# Designing a nanobody against a DUF3168 protein

The target was a DUF3168 domain-containing protein from Nitratidesulfovibrio, possibly a single domain of the full protein.

Target sequence: MSGVDFEQVMQAALAADAGVAGIVSRRIFPLSAPKGAPLPFITYQRVSGAPEAVLDGDAPCERISIQIDAWAKTYAEAKRLAKAVRGVMTGAEFAAELDEDRDLSDEEARVCRVSMDFIVWA

Starting nanobody: QVQLVETGGGLVQAGGSLRLSCAASGSTSSLRAMGWFRQAPGKEREFVATILWSSGFTYYADSVKGRFTISRDNGKNMVYLQMHSLKPEDTAIYYCAAGERTISLFRLAELYWGQGTQVTVSS

Numbering runs sequentially along each chain, without an antibody numbering scheme. The site on the target combined the N-terminal loop (Met1 to Asp5), the following helix (including Phe6, Val9 and Ala12), a loop carrying Glu93 and Phe94, and the C-terminal strand (Val120 to Ala122). The starting nanobody met this largely hydrophobic surface mainly through its CDR2 and CDR3 loops.

Each candidate was made from the best design so far, called the template, and compared with it. Edited residues always belong to the nanobody. All structures and binding effects here were computed, and confirming them would take experiments.

Candidate 1. Tyr59Gly, in CDR2, was predicted to boost binding. The tyrosine had rested against target Val4, Asp5 and Gln8, whereas glycine only grazed Val4. However, nanobody Phe57 gained contacts with target Val4 and Val9, and nanobody Ser55 reached target Ala12. Removing the ring may have let CDR2 settle against the helix. This candidate became the template.

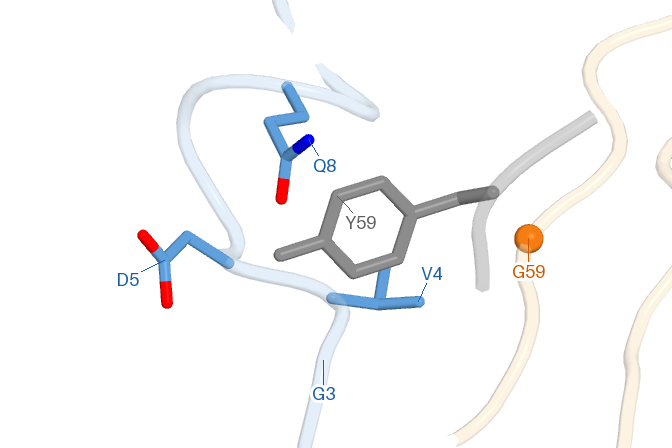
Tyr59Gly is shown near target Val4, Asp5 and Gln8, with the old side chain gray, the new residue orange and target residues blue. Each close-up shows one of several predicted models, with close polar atoms joined by dashes; only those that persist from model to model count as bonds in the text.

Candidate 2. With Ser54Met in CDR2 and Arg101Asn and Thr102Ala in CDR3, predicted affinity was higher. Position 54 stayed at the fringe of the interface, and position 101 stayed against target Glu93. Ala102 still hydrogen-bonded to Glu93 through its backbone, but lacked threonine's side-chain bond and its contact with target Phe94. Nanobody Ile103 also lost a backbone bond to Glu93 and contact with target Val120. These losses did not explain the gain, and no single edit could be credited. All three were carried forward.

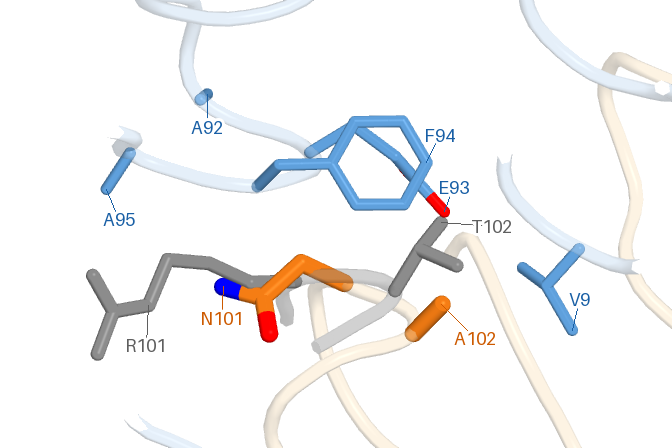
Thr102Ala and Arg101Asn are shown beside target Ala92, Glu93 and Phe94.

Candidate 3. The CDR3 edits Asn101Lys, Phe106Tyr and Arg107Glu were together expected to hurt badly. In the template, Asn101 touched target Glu93, Phe106 nestled among target Met1, Asp5, Phe6, Val9 and Ala122, and Arg107 lay against target Trp121 and Ala122. The variant could not be placed reliably, so its contacts were unknown. A hydroxyl in hydrophobic surroundings or the reversed charge at 107 might have contributed, but the effects could not be separated.

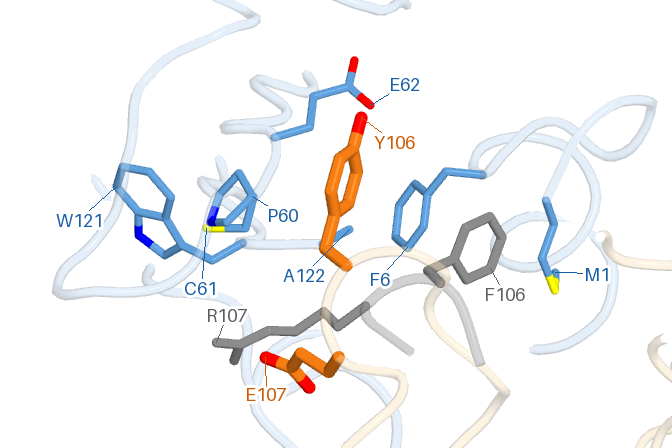
Phe106Tyr and Arg107Glu are overlaid on the template's pose near target Met1, Phe6, Trp121 and Ala122.

Candidate 4. Arg107Leu alone was expected to give a much weaker binder. Arginine had lain along target Trp121 and Ala122, and no dependable arrangement emerged with leucine. Hydrophobicity alone apparently could not replace arginine's reach or positive charge.

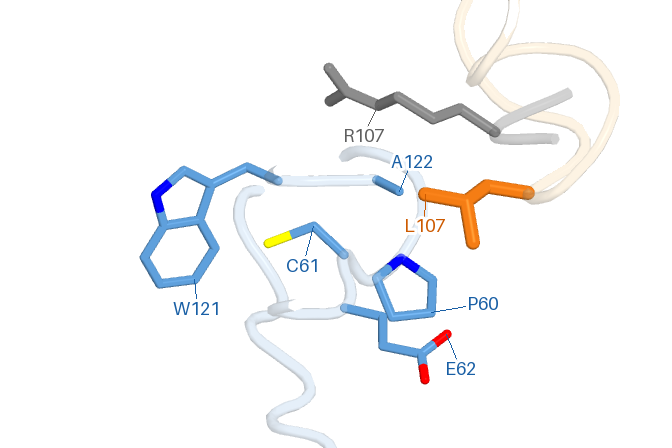
Arg107Leu is shown with target Cys61, Glu62, Trp121 and Ala122.

Candidate 5. Ala109Gly, in CDR3, was predicted to diminish binding. Neither residue touched the target consistently. Elsewhere, nanobody Ile103 regained its backbone bond to target Glu93 and its contact with Val120, while nanobody Leu52 and Leu105 parted from target Val9 and Met1, respectively. The cost was probably indirect, perhaps because glycine made the loop more flexible.

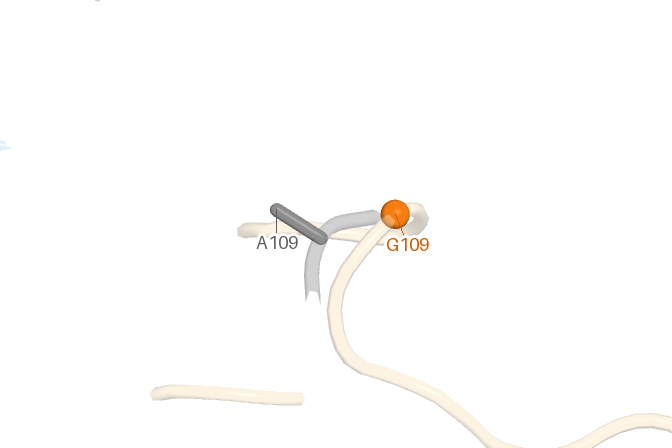
Ala109Gly is shown with no target residue close enough to draw.

Candidate 6. Ala102Arg made the nanobody far less likely to bind, by the model. Alanine had sat against target Glu93, hydrogen-bonding through its backbone. Although arginine can pair with glutamate, this variant had no trustworthy placement. Its long, charged side chain may have been hard to accommodate where the chains approached so closely.

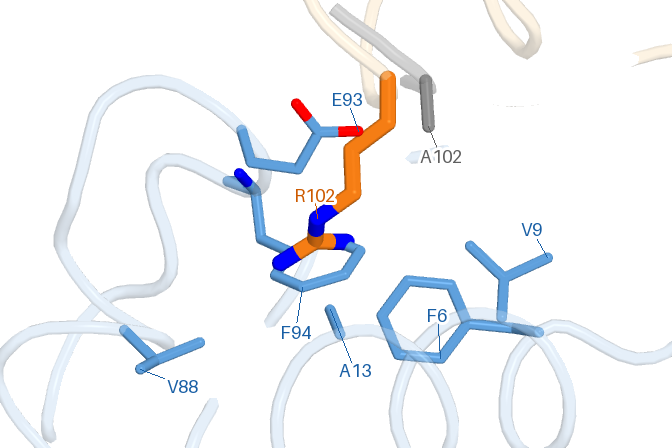
Ala102Arg is overlaid on the template's pose among target Phe6, Val9, Glu93 and Phe94.

Candidate 7. Predicted affinity was much lower with Phe106Ser. The phenylalanine ring had bridged the target's N-terminal loop, its helix and its terminal Ala122. With serine, the complex could not be modelled with confidence. A small polar side chain presumably left that hydrophobic patch uncovered.

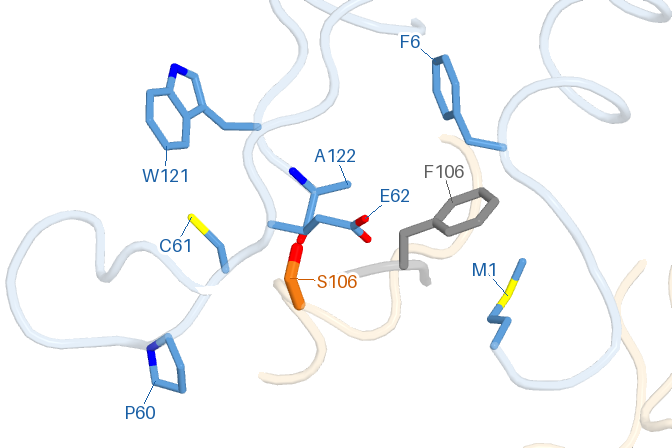
Phe106Ser is overlaid on the template's pose near target Met1, Phe6 and Ala122.

Candidate 8. Combining Phe57Tyr in CDR2 with Ala102Ile and Ile103Ser in CDR3 was predicted to diminish binding sharply. Phe57 had covered target Val4, Gln8, Val9 and Ala12, Ala102 had met target Glu93, and Ile103 had pressed against target Phe6 and Phe94. No reliable picture of the new contacts emerged. Losing isoleucine beside those aromatic rings was a plausible cause, though that edit was not isolated.

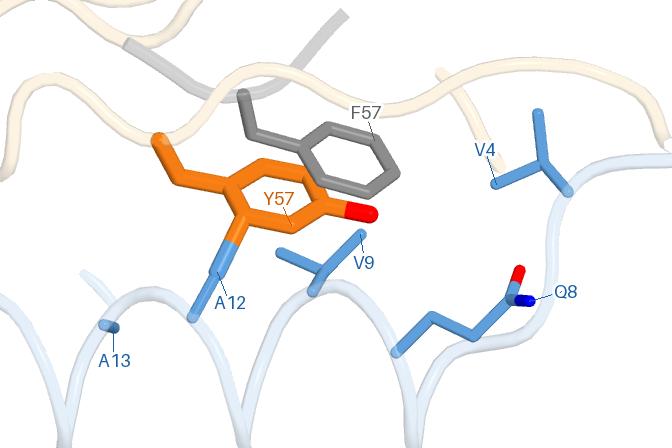
Phe57Tyr is shown against target Val4, Gln8, Val9 and Ala12.

Candidate 9. Phe106Val was expected to hurt greatly. Valine kept contact with target Phe6 and Ala122 but no longer reached Met1, Asp5 or Val9. Target Met1 traded nanobody Phe47 and Leu105 for contact with nanobody Arg45 and a hydrogen bond from Glu44, while nanobody Thr50 gained target Val4. These new contacts evidently did not compensate. Together with the serine result, this suggested that position 106 needed size as well as hydrophobicity.

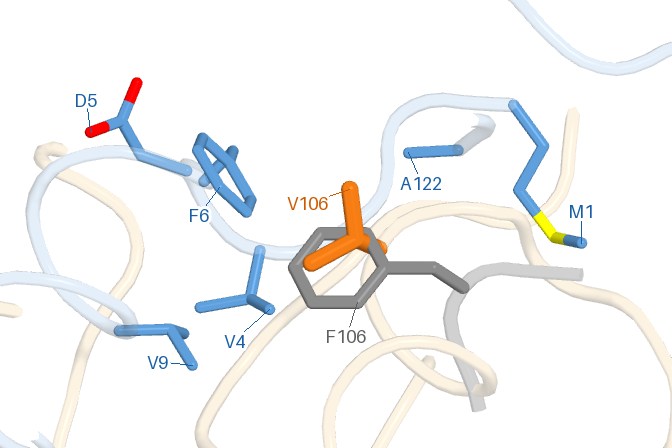
Phe106Val is shown among target Met1, Asp5, Phe6, Val9 and Ala122.

Candidate 10. The Phe57Leu variant was expected to be a far weaker binder. The ring had spanned target Val4, Gln8, Val9 and Ala12, and with leucine the nanobody's position became uncertain. A broad, flat ring probably covered this helix face better than a smaller, branched side chain could.

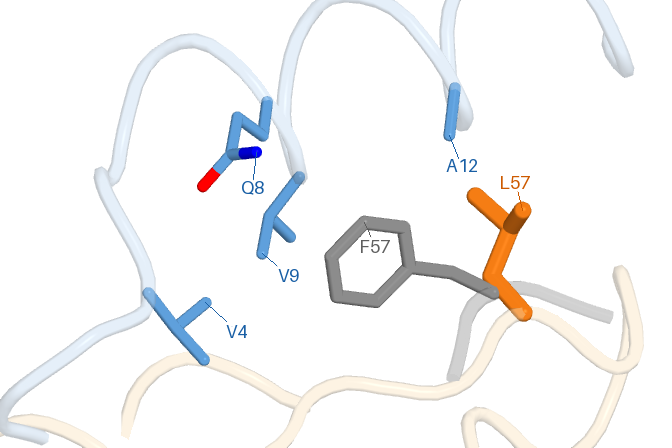
Phe57Leu is overlaid on the template's pose beside target Val4, Gln8, Val9 and Ala12.

Candidate 11. Leu105Ile, in CDR3, lowered predicted affinity. Both side chains touched target Met1. The variant even added a hydrogen bond between nanobody Asp62 and target Ser2, and contact between nanobody Ile103 and target Ala122. The contacts therefore left this outcome unexplained.

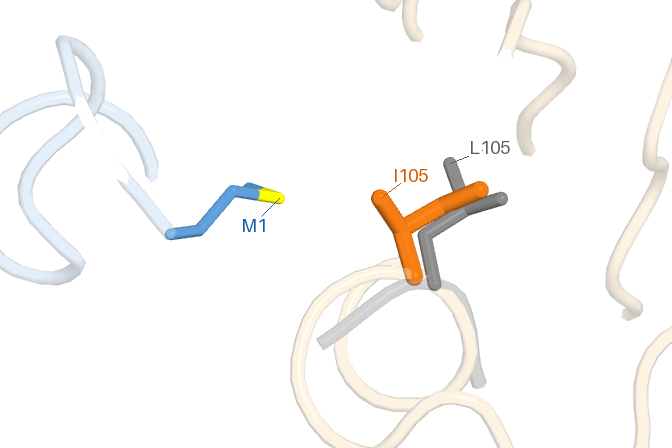
Leu105Ile is shown next to target Met1.

Candidate 12. By the model, the nanobody was less likely to bind with Thr50Pro in CDR2. Threonine had leaned on target Met1, whereas proline merely brushed target Val4. Beyond the lost contact, proline's rigid ring and missing amide hydrogen may have disturbed the local backbone.

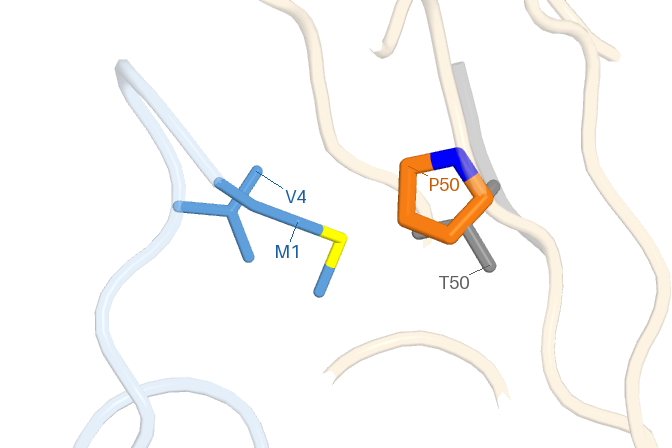
Thr50Pro is shown with target Met1 and Val4.

Candidate 13. Arg107Trp was predicted to diminish binding severely. Where arginine had met target Trp121 and Ala122, tryptophan yielded no credible complex. Since aromatic bulk served no better than leucine had, arginine's charge or slender, flexible shape seemed important, although the template showed no salt bridge there.

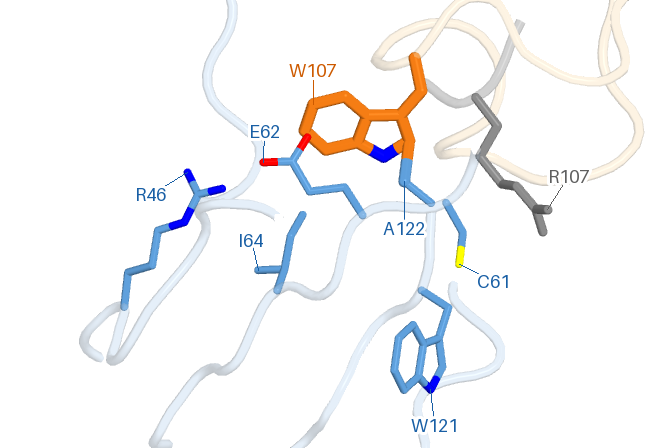
Arg107Trp is shown near target Cys61, Glu62, Trp121 and Ala122.

Candidate 14. Phe57Tyr, Ala102Ile and Phe106Tyr together were expected to give a weaker binder. Tyr57 retained phenylalanine's partners. Ile102 bonded backbone to backbone with target Glu93, and its packing shifted to target Phe94. Tyr106 lost target Asp5 and Val9, and nanobody Leu52 also lost Val9. Poorer coverage of the helix may have been responsible, but no edit could be singled out. The predicted loss was milder than in candidate 8, which shared the first two edits, suggesting that Ile103Ser had been costly there.

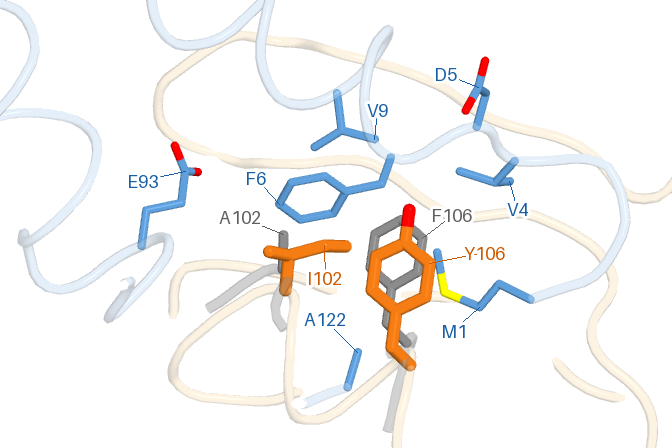
Phe106Tyr and Ala102Ile are shown with target Met1, Phe6, Val9, Glu93 and Ala122.

Candidate 15. Leu52Met, made in CDR2 of the template that had stood since candidate 2, was expected to help. Methionine touched target Val9, as leucine had. Meanwhile, nanobody Ala102's hydrogen bond with target Glu93 became a backbone-to-backbone one, and nanobody Ile103 gained target Val120 and Ala122. The flexible, unbranched methionine may have let CDR3 seat more snugly. This edit was kept.

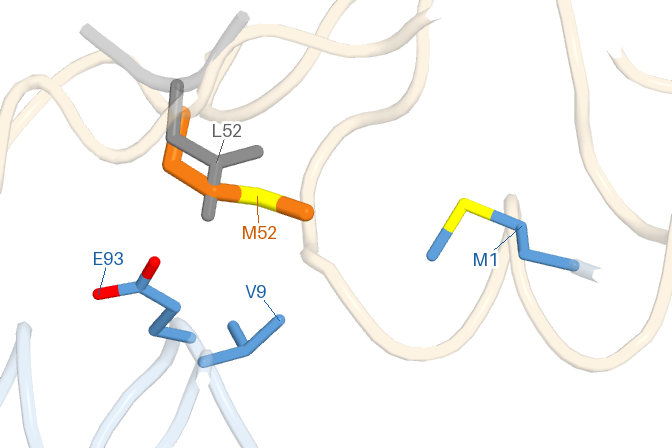
Leu52Met is shown with target Met1, Val9 and Glu93.

Candidate 15 was the best design overall, carrying Leu52Met, Ser54Met, Tyr59Gly, Arg101Asn and Thr102Ala. Its predicted affinity was far higher than the starting nanobody's, and its interface was modelled with confidence.

Final nanobody: QVQLVETGGGLVQAGGSLRLSCAASGSTSSLRAMGWFRQAPGKEREFVATIMWMSGFTGYADSVKGRFTISRDNGKNMVYLQMHSLKPEDTAIYYCAAGENAISLFRLAELYWGQGTQVTVSS

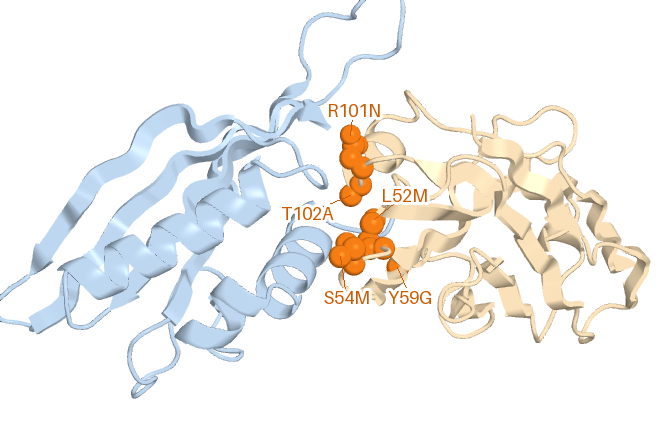
The whole final complex is shown with the target pale blue, the nanobody pale orange and the side chains that differ from the start as orange spheres.

For this target, the predictions favored close-fitting hydrophobic coverage of the helix and its neighbors. Nanobody Phe57 lay along the helix, Phe106 spanned target Met1, Phe6, Val9 and Ala122, and nanobody Ile103 met target Phe6, Phe94 and the terminal strand. Against that strand, position 107 preferred arginine to leucine or tryptophan. Around this core, the predictions favored methionine at 52, glycine at 59, and keeping Thr50, Leu105 and Ala109. Alanine at 102 allowed a backbone bond to target Glu93, though its own benefit was never isolated. They argued against smaller side chains at 57 or 106, arginine at 102 and, more tentatively, serine at 103 or tyrosine at 106.